The target is a bacterial helix-turn-helix domain protein.

Target sequence: MNHAELKAKALSNPETLAAYESMDVEFSILRQMLAAREKAGLSQAQVASRMGTKATAINRLESSLSSGKHSPSLITLRRYAQAVGCEL

Starting minibinder sequence: SDKEKFKKLYRKQMIKKLKEIVKKQFKKKGIEYSESFDELIETAFEDREKFLKKFREELIKLGVPDIVITNITFLVGEFLHQAEELLEVYLKNQ

The two are predicted to dock like this:
Amino acid sequence: MNHAELKAKALSNPETLAAYESMDVEFSILRQMLAAREKAGLSQAQVASRMGTKATAINRLESSLSSGKHSPSLITLRRYAQAVGCEL
Amino acid sequence: SDKEKFKKLYRKQMIKKLKEIVKKQFKKKGIEYSESFDELIETAFEDREKFLKKFREELIKLGVPDIVITNITFLVGEFLHQAEELLEVYLKNQ
């Protein structure tokens, strides 16, 4: 079974479709946020300056994934989005 | 290099997230999440096709219905695809 056939079969199940859509939205938002920095022509250092933080903090933020221990705050994510012109 | 250190950290975090997704799916379907699945998922980014094959084989051994295996394996494969694509976007924006 090729990938397109596998995808069509899996997504015919409503529970699977819901899980897929939730996952797809999350990755799409993250991709858009990262791409927005490039589109705006901003380096990590420039975003850091707009947020009043260090470039290393932006690097960690952009690499940040959901984890029970070190998730960024909503305030931090909002500041990043504003700095790069991206809507949360 | 800084890129290689970032890739390792990123993938480690994505493995944690993938384990959470698999545990959630297994709970919904009444499948026992054993340490063998923990260990197997750790290999997900080393060789994606080999991992997916072994992941499917383990579910077959547990007697999981084929349609459930198909659906869970699809979600896992899509997670890995999306995770690698996000990594590429990040690396382009350095």

Every structure here was computed, and every binding outcome is a prediction from scoring the modeled interface, not a measurement.

## Variant 1: positions 74 and 89

F74→L + V89→T altered two sites on binder helix 4. F74 had nestled among target K7, A10, L11 and Y20, and V89 had rested on target R31 and L34. The variant was inferior by the score to the starting design, which remained the running best. It could not be placed reliably on the target, perhaps because both substitutions removed nonpolar surface.

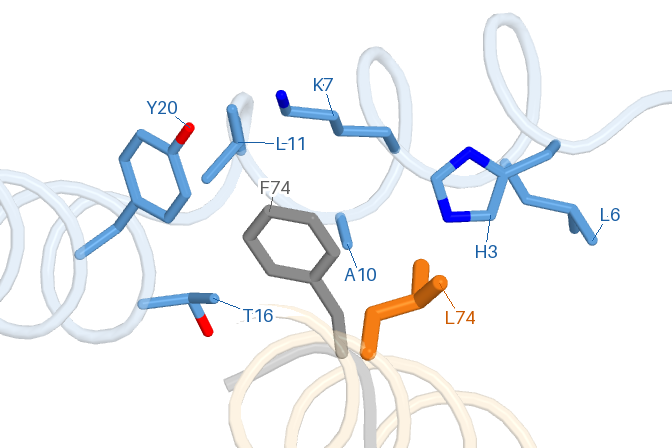
Binder F74→L, with the old side chain gray, the new one orange, and target residues including K7, A10, L11 and Y20 blue. The close-ups each come from a single predicted structure, whose polar contacts are dashed; the text follows the consensus of the predictions, so the two can differ.

## Variant 2: positions 6, 75 and 94

Before F6→V + L75→T + Q94→S, binder F6 in helix 1 touched target S63, L75 lay against target T16, A19 and Y20, and the terminal Q94 grazed target R37 and Q44. By the score, this combination was inferior. No dependable binding mode emerged. Threonine may have been too short and polar to replace leucine, though its effect was not isolated.

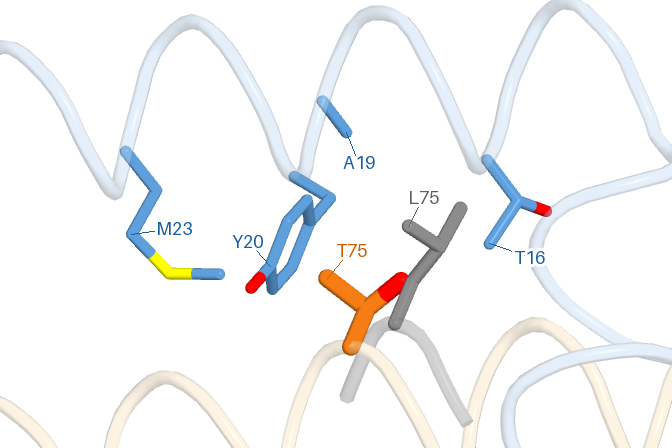
Binder L75→T beside target T16, A19, Y20 and M23.

## Variant 3: positions 74 and 82

F74→N + Q82→M replaced the ring beside target L11 and Y20, along with a helix 4 glutamine that hydrogen-bonded to target D24 and R31 and leaned on F27. The pair scored as inferior to the running best. The modeled complex was too uncertain to read, but a small amide seems a poor replacement for a ring in largely nonpolar surroundings.

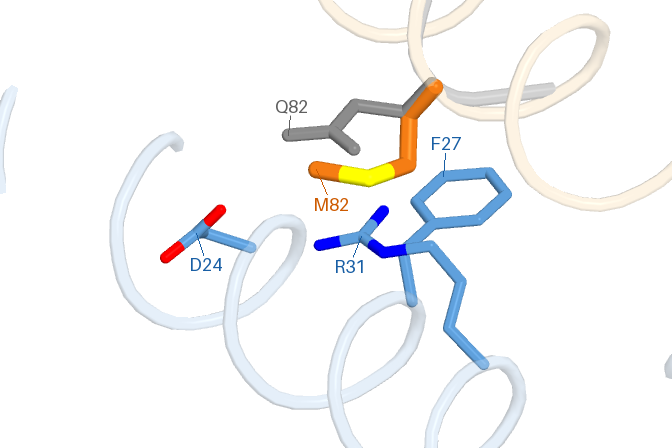
Binder Q82→M, superimposed on the earlier design's pose, near target D24, F27 and R31.

## Variant 4: positions 75 and 86

L75→V + L86→M changed two helix 4 leucines, the first facing target T16, A19 and Y20, the second target F27, L30, R31 and L34. The result was inferior by the score, with no trustworthy pose. Both replacements were hydrophobic, so shape may have mattered: valine is shorter and less suited to a helix, and methionine is more flexible.

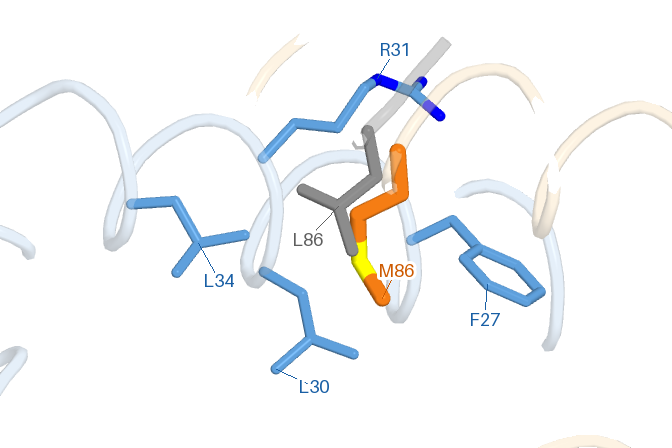
Binder L86→M among target F27, L30, R31 and L34.

## Variant 5: positions 6 and 82

F6→L + Q82→M exchanged the ring on target S63 and the glutamine bonded to target D24 and R31. Far superior by the score, this variant became the running best.

Binder L6 only brushed target N59, while M82 traded the hydrogen bonds for packing against target Y20, M23, D24 and F27. Binder K17 and F79 both reached target L65, and K17 bonded to the backbone of target S66, although binder Y90 left target E62 and N93 lost its bond to target L34. Broader packing, including on the target loop, may explain the gain, but neither substitution can be credited alone.

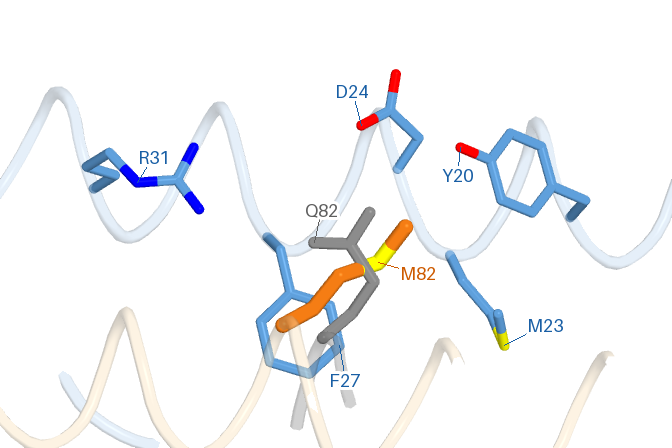
Binder Q82→M with target Y20, M23, D24, F27 and R31.

## Variant 6: positions 9, 85 and 90

Next came L9→V + E85→L + Y90→F. Binder L9 and E85 had skimmed target N59 and R31, respectively, whereas Y90 had contacted target L34 and S63 and hydrogen-bonded to N59. The variant proved far inferior by the score.

Binder V9 made no lasting contact, and L85 stayed marginal. F90 lay against target L34 and S66 but had no hydroxyl for N59, and binder M14 and K17 came off target L65. The missing bond and rearranged loop contacts are plausible causes.

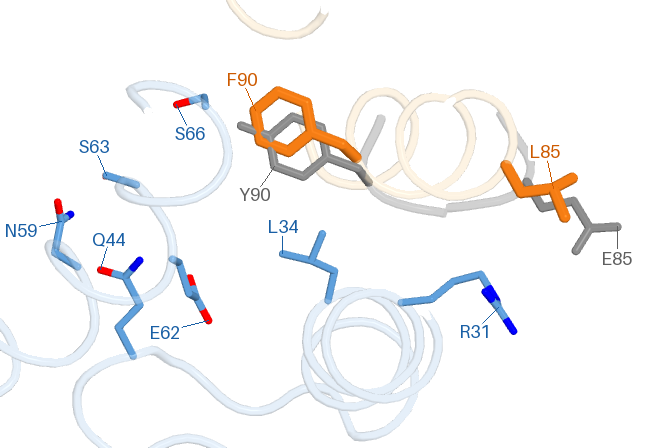
Binder Y90→F + E85→L, with target residues including R31, L34, N59 and S66.

## Variant 7: positions 14, 67 and 76

In M14→R + I67→S + V76→I, the methionine had packed against target F27 and L65, the isoleucine had just reached target K9, and the valine had no persistent partner. The score was essentially unchanged, and the running best stood.

Binder R14 kept target F27 and hydrogen-bonded to target S64 and the S63 backbone, while neither S67 nor I76 of the binder held a contact. Those bonds may have offset lost contacts with target L65 and S66.

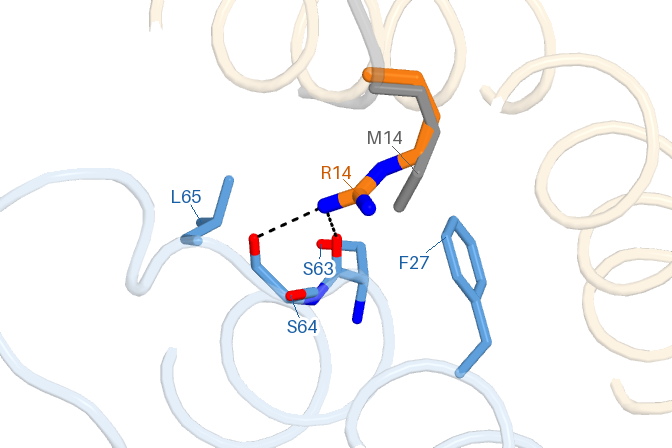
Binder M14→R near target F27, S63, S64 and L65.

## Variant 8: positions 89 and 90

V89→E + Y90→F changed neighbors that both touched target L34, with the tyrosine also meeting target S63 and bonding to N59. The score marked this variant as far inferior.

Binder E89 formed a salt bridge with target R31, and F90 sat against target L34 and E62. As in variant 6, the bond to target N59 vanished and binder M14 and K17 left target L65. That repetition implicates the tyrosine hydroxyl, although Y90→F was never tested alone.

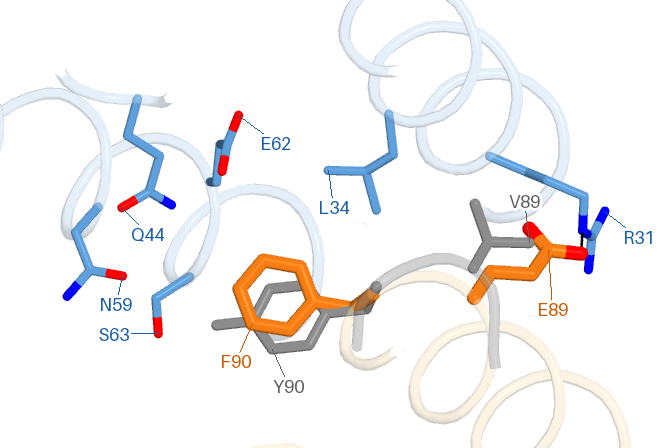
Binder Y90→F + V89→E, with target residues including R31, L34, N59 and E62.

## Variant 9: positions 74, 75 and 79

F74→Q + L75→Q + F79→I replaced the two residues packed around target Y20 and a ring that contacted target M23, F27 and L65. This set was far inferior by the score. The model found no convincing arrangement, probably because two polar amides and a smaller hydrophobe stripped too much nonpolar surface from helix 4.

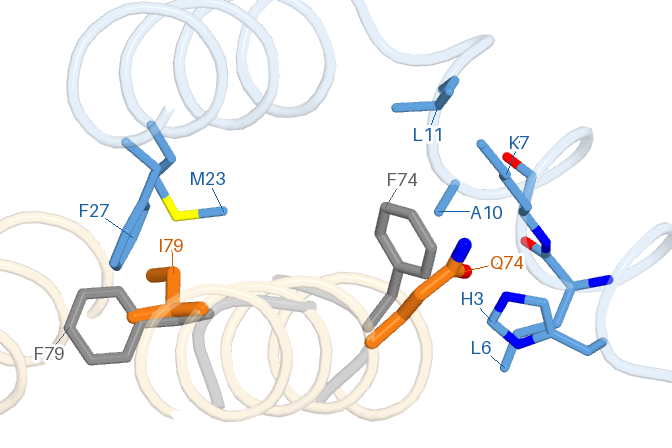
Binder F74→Q + F79→I, overlaid on the earlier design's pose, with target residues including A10, L11, M23 and F27.

## Variant 10: positions 75 and 78

L75→Q + E78→T removed the leucine on target T16, A19 and Y20 and a glutamate that bonded to target H3 and touched Y20. Against the running best, the pair scored as far inferior.

Binder Q75 retained only target A19, while T78 met target Y20 and M23 but made no bond to H3. Thinner packing at position 75 likely contributed, and the lost bond may have too.

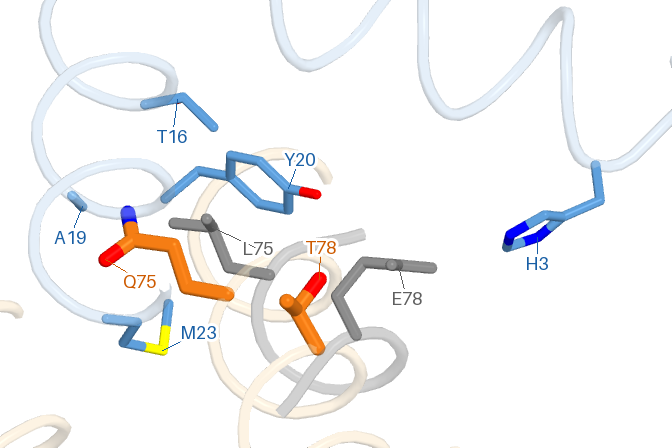
Binder L75→Q + E78→T facing target H3, T16, A19, Y20 and M23.

## Variant 11: positions 20 and 75

E20→R + L75→Y reversed a helix 1 charge lying against target S67 and enlarged the side chain on target T16, A19 and Y20. It came out inferior by the score.

Binder R20 scarcely reached target S67, and Y75 gained target M23 but left T16. Binder Q13 and K17 also lost hydrogen bonds to target S63 and S66, respectively. Either an ill-fitting ring or a loosened helix 1 could account for this.

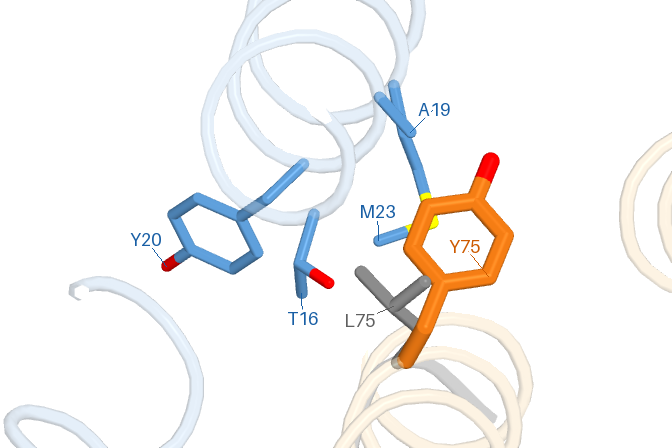
Binder L75→Y against target T16, A19, Y20 and M23.

## Variant 12: positions 71, 82 and 93

N71→Q + M82→Q + N93→L spanned helix 4. Binder N71 had touched target T16, M82 had covered target Y20, M23, D24 and F27, and N93 had met target E38, with a backbone bond to R37. The variant was superior by the score, and all three substitutions were carried forward.

The longer Q71 reached target A10 and N13 as well as T16, L93 added target L34, and Q82 recovered its bonds to target D24 and R31. Extra packing toward both ends of the helix probably helped. The reversion also suggests that methionine at 82 was dispensable.

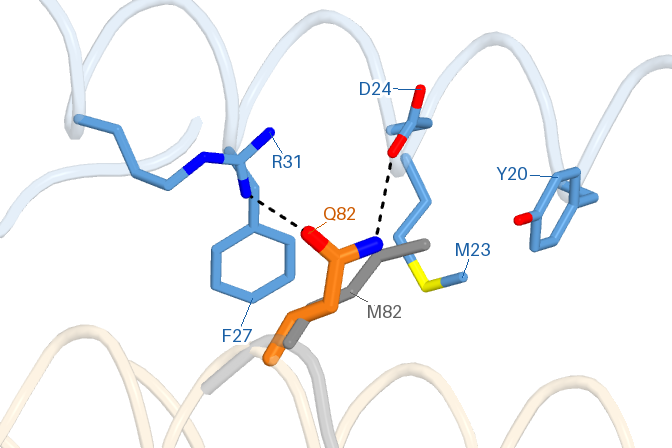
Binder M82→Q amid target Y20, M23, D24, F27 and R31.

## Variant 13: positions 70 and 94

T70→L + Q94→S replaced a threonine resting on target L6 and a glutamine then hydrogen-bonded to target Q44. The variant scored about level with the running best and was not kept. Binder L70 extended to target K9 and A10, while S94 only grazed target R37 and Q44, so added packing and a lost bond may have canceled out.

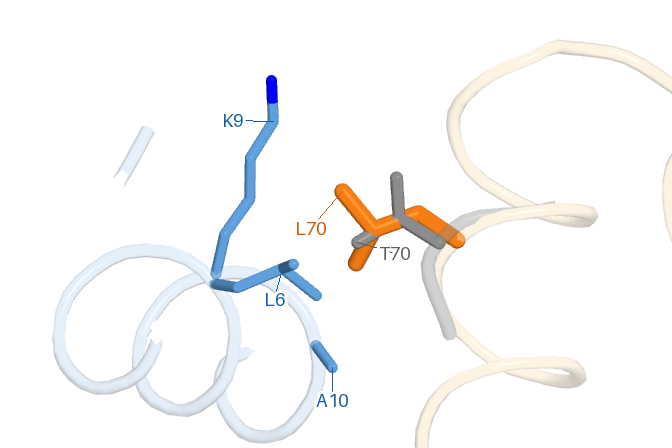
Binder T70→L beside target L6, K9 and A10.

## Variant 14: positions 17 and 79

K17→L + F79→D changed a lysine that formed a salt bridge with target E26 and held target L65 and S66, together with the ring on target M23, F27 and L65. By the score, the outcome was far inferior. No credible complex was predicted. Leucine cannot keep the salt bridge, and burying aspartate against a hydrophobic patch was probably costly.

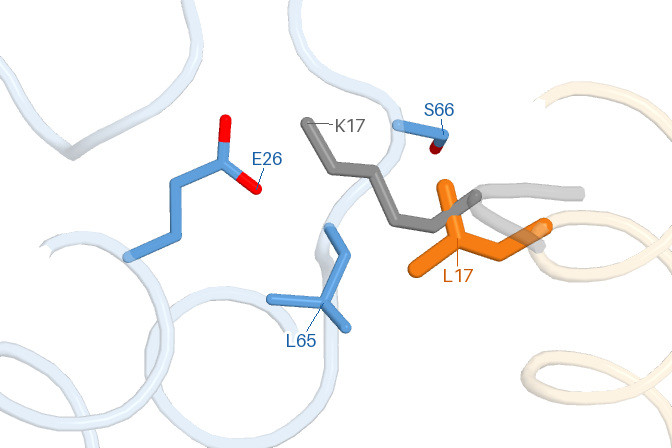
Binder K17→L near target E26, L65 and S66.

## Variant 15: positions 14 and 74

M14→Q + F74→Y altered the methionine on target F27 and L65 and the ring among target L6, K7, A10, L11 and Y20. This pair was superior by the score and took over as the running best.

Binder Y74 preserved the ring's contacts and added packing and a hydrogen bond with target H3, which lost its bond to binder E78. Q14 only brushed target S63, but binder L6 and Y10 gained contacts with target N59. Adding a hydroxyl while keeping the ring is an attractive explanation, though the changes along helix 1 may also have contributed.

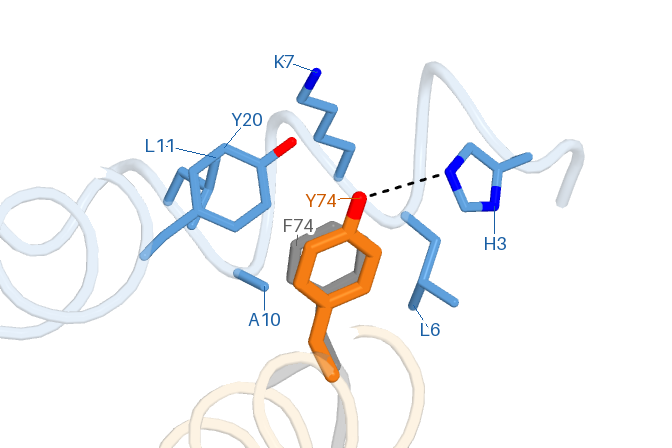
Binder F74→Y among target H3, L6, K7, A10, L11 and Y20.

## Variant 16: positions 29 and 74

K29→R + Y74→R put arginine in place of a lysine bonded to target T16 and the tyrosine contacting target H3, L11, Y20 and their neighbors. The variant was far inferior by the score, and its placement was uncertain. Arginine at 74 probably suffered from lacking a ring and bringing positive charge near target K7.

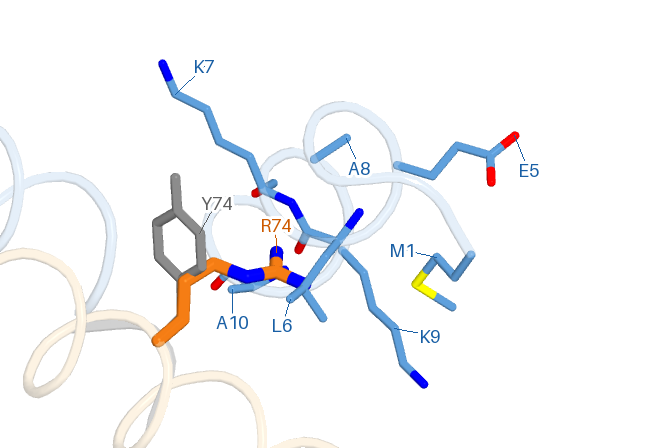
Binder Y74→R, laid over the earlier design's pose, with target residues including L6, K7, K9 and A10.

## Variant 17: positions 10 and 16

Y10→L + K16→Y both lay in helix 1. Binder Y10 had packed against target N59, E62 and S63 and bonded to the E62 backbone, while K16 had skimmed target S67. The score placed the variant as far inferior.

Binder L10 kept only target S63, and Y16 found no stable partner. Binder L6 and Q13 also lost target N59 and R60, respectively, suggesting that Y10 had helped seat this end of the helix.

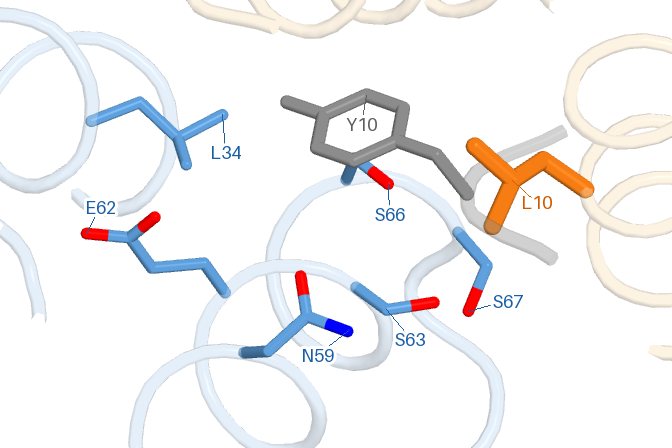
Binder Y10→L, with target residues including N59, E62 and S63.

## The overall best design

Variant 15 was the overall best, far superior to the start by the score and with a confidently predicted interface. It carried F6→L + M14→Q + N71→Q + F74→Y + N93→L, position 82 having returned to glutamine.

Final sequence: SDKEKLKKLYRKQQIKKLKEIVKKQFKKKGIEYSESFDELIETAFEDREKFLKKFREELIKLGVPDIVITQITYLVGEFLHQAEELLEVYLKLQ

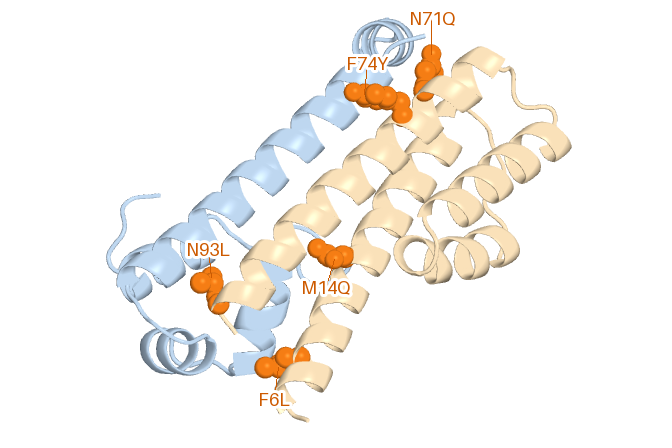
The whole final complex, with the target pale blue, the binder pale orange, and side chains that differ from the start as orange spheres.

## What the predictions favor

Substitutions always came in groups, so preferences at single positions are inferences. The predictions favor a largely hydrophobic face on binder helix 4: an aromatic ring at 74, preferably tyrosine within reach of target H3; leucine at 75 against target T16, A19 and Y20; phenylalanine at 79 on target M23 and F27; and leucines at 86 and 93 around target L34.

Around that face, they favor binder Q71 reaching target N13, Y90 bonding to target N59 and, from helix 1, Y10 bonding to the target E62 backbone and K17 pairing with target E26. Binder position 82 accommodated either glutamine's hydrogen bonds or methionine's packing.

The predictions argue against losing the ring at binder position 74, placing polar or charged side chains at 75 or 79, and giving up the tyrosines at 10 or 90. New contacts gained at the expense of existing ones did not reliably improve predicted binding.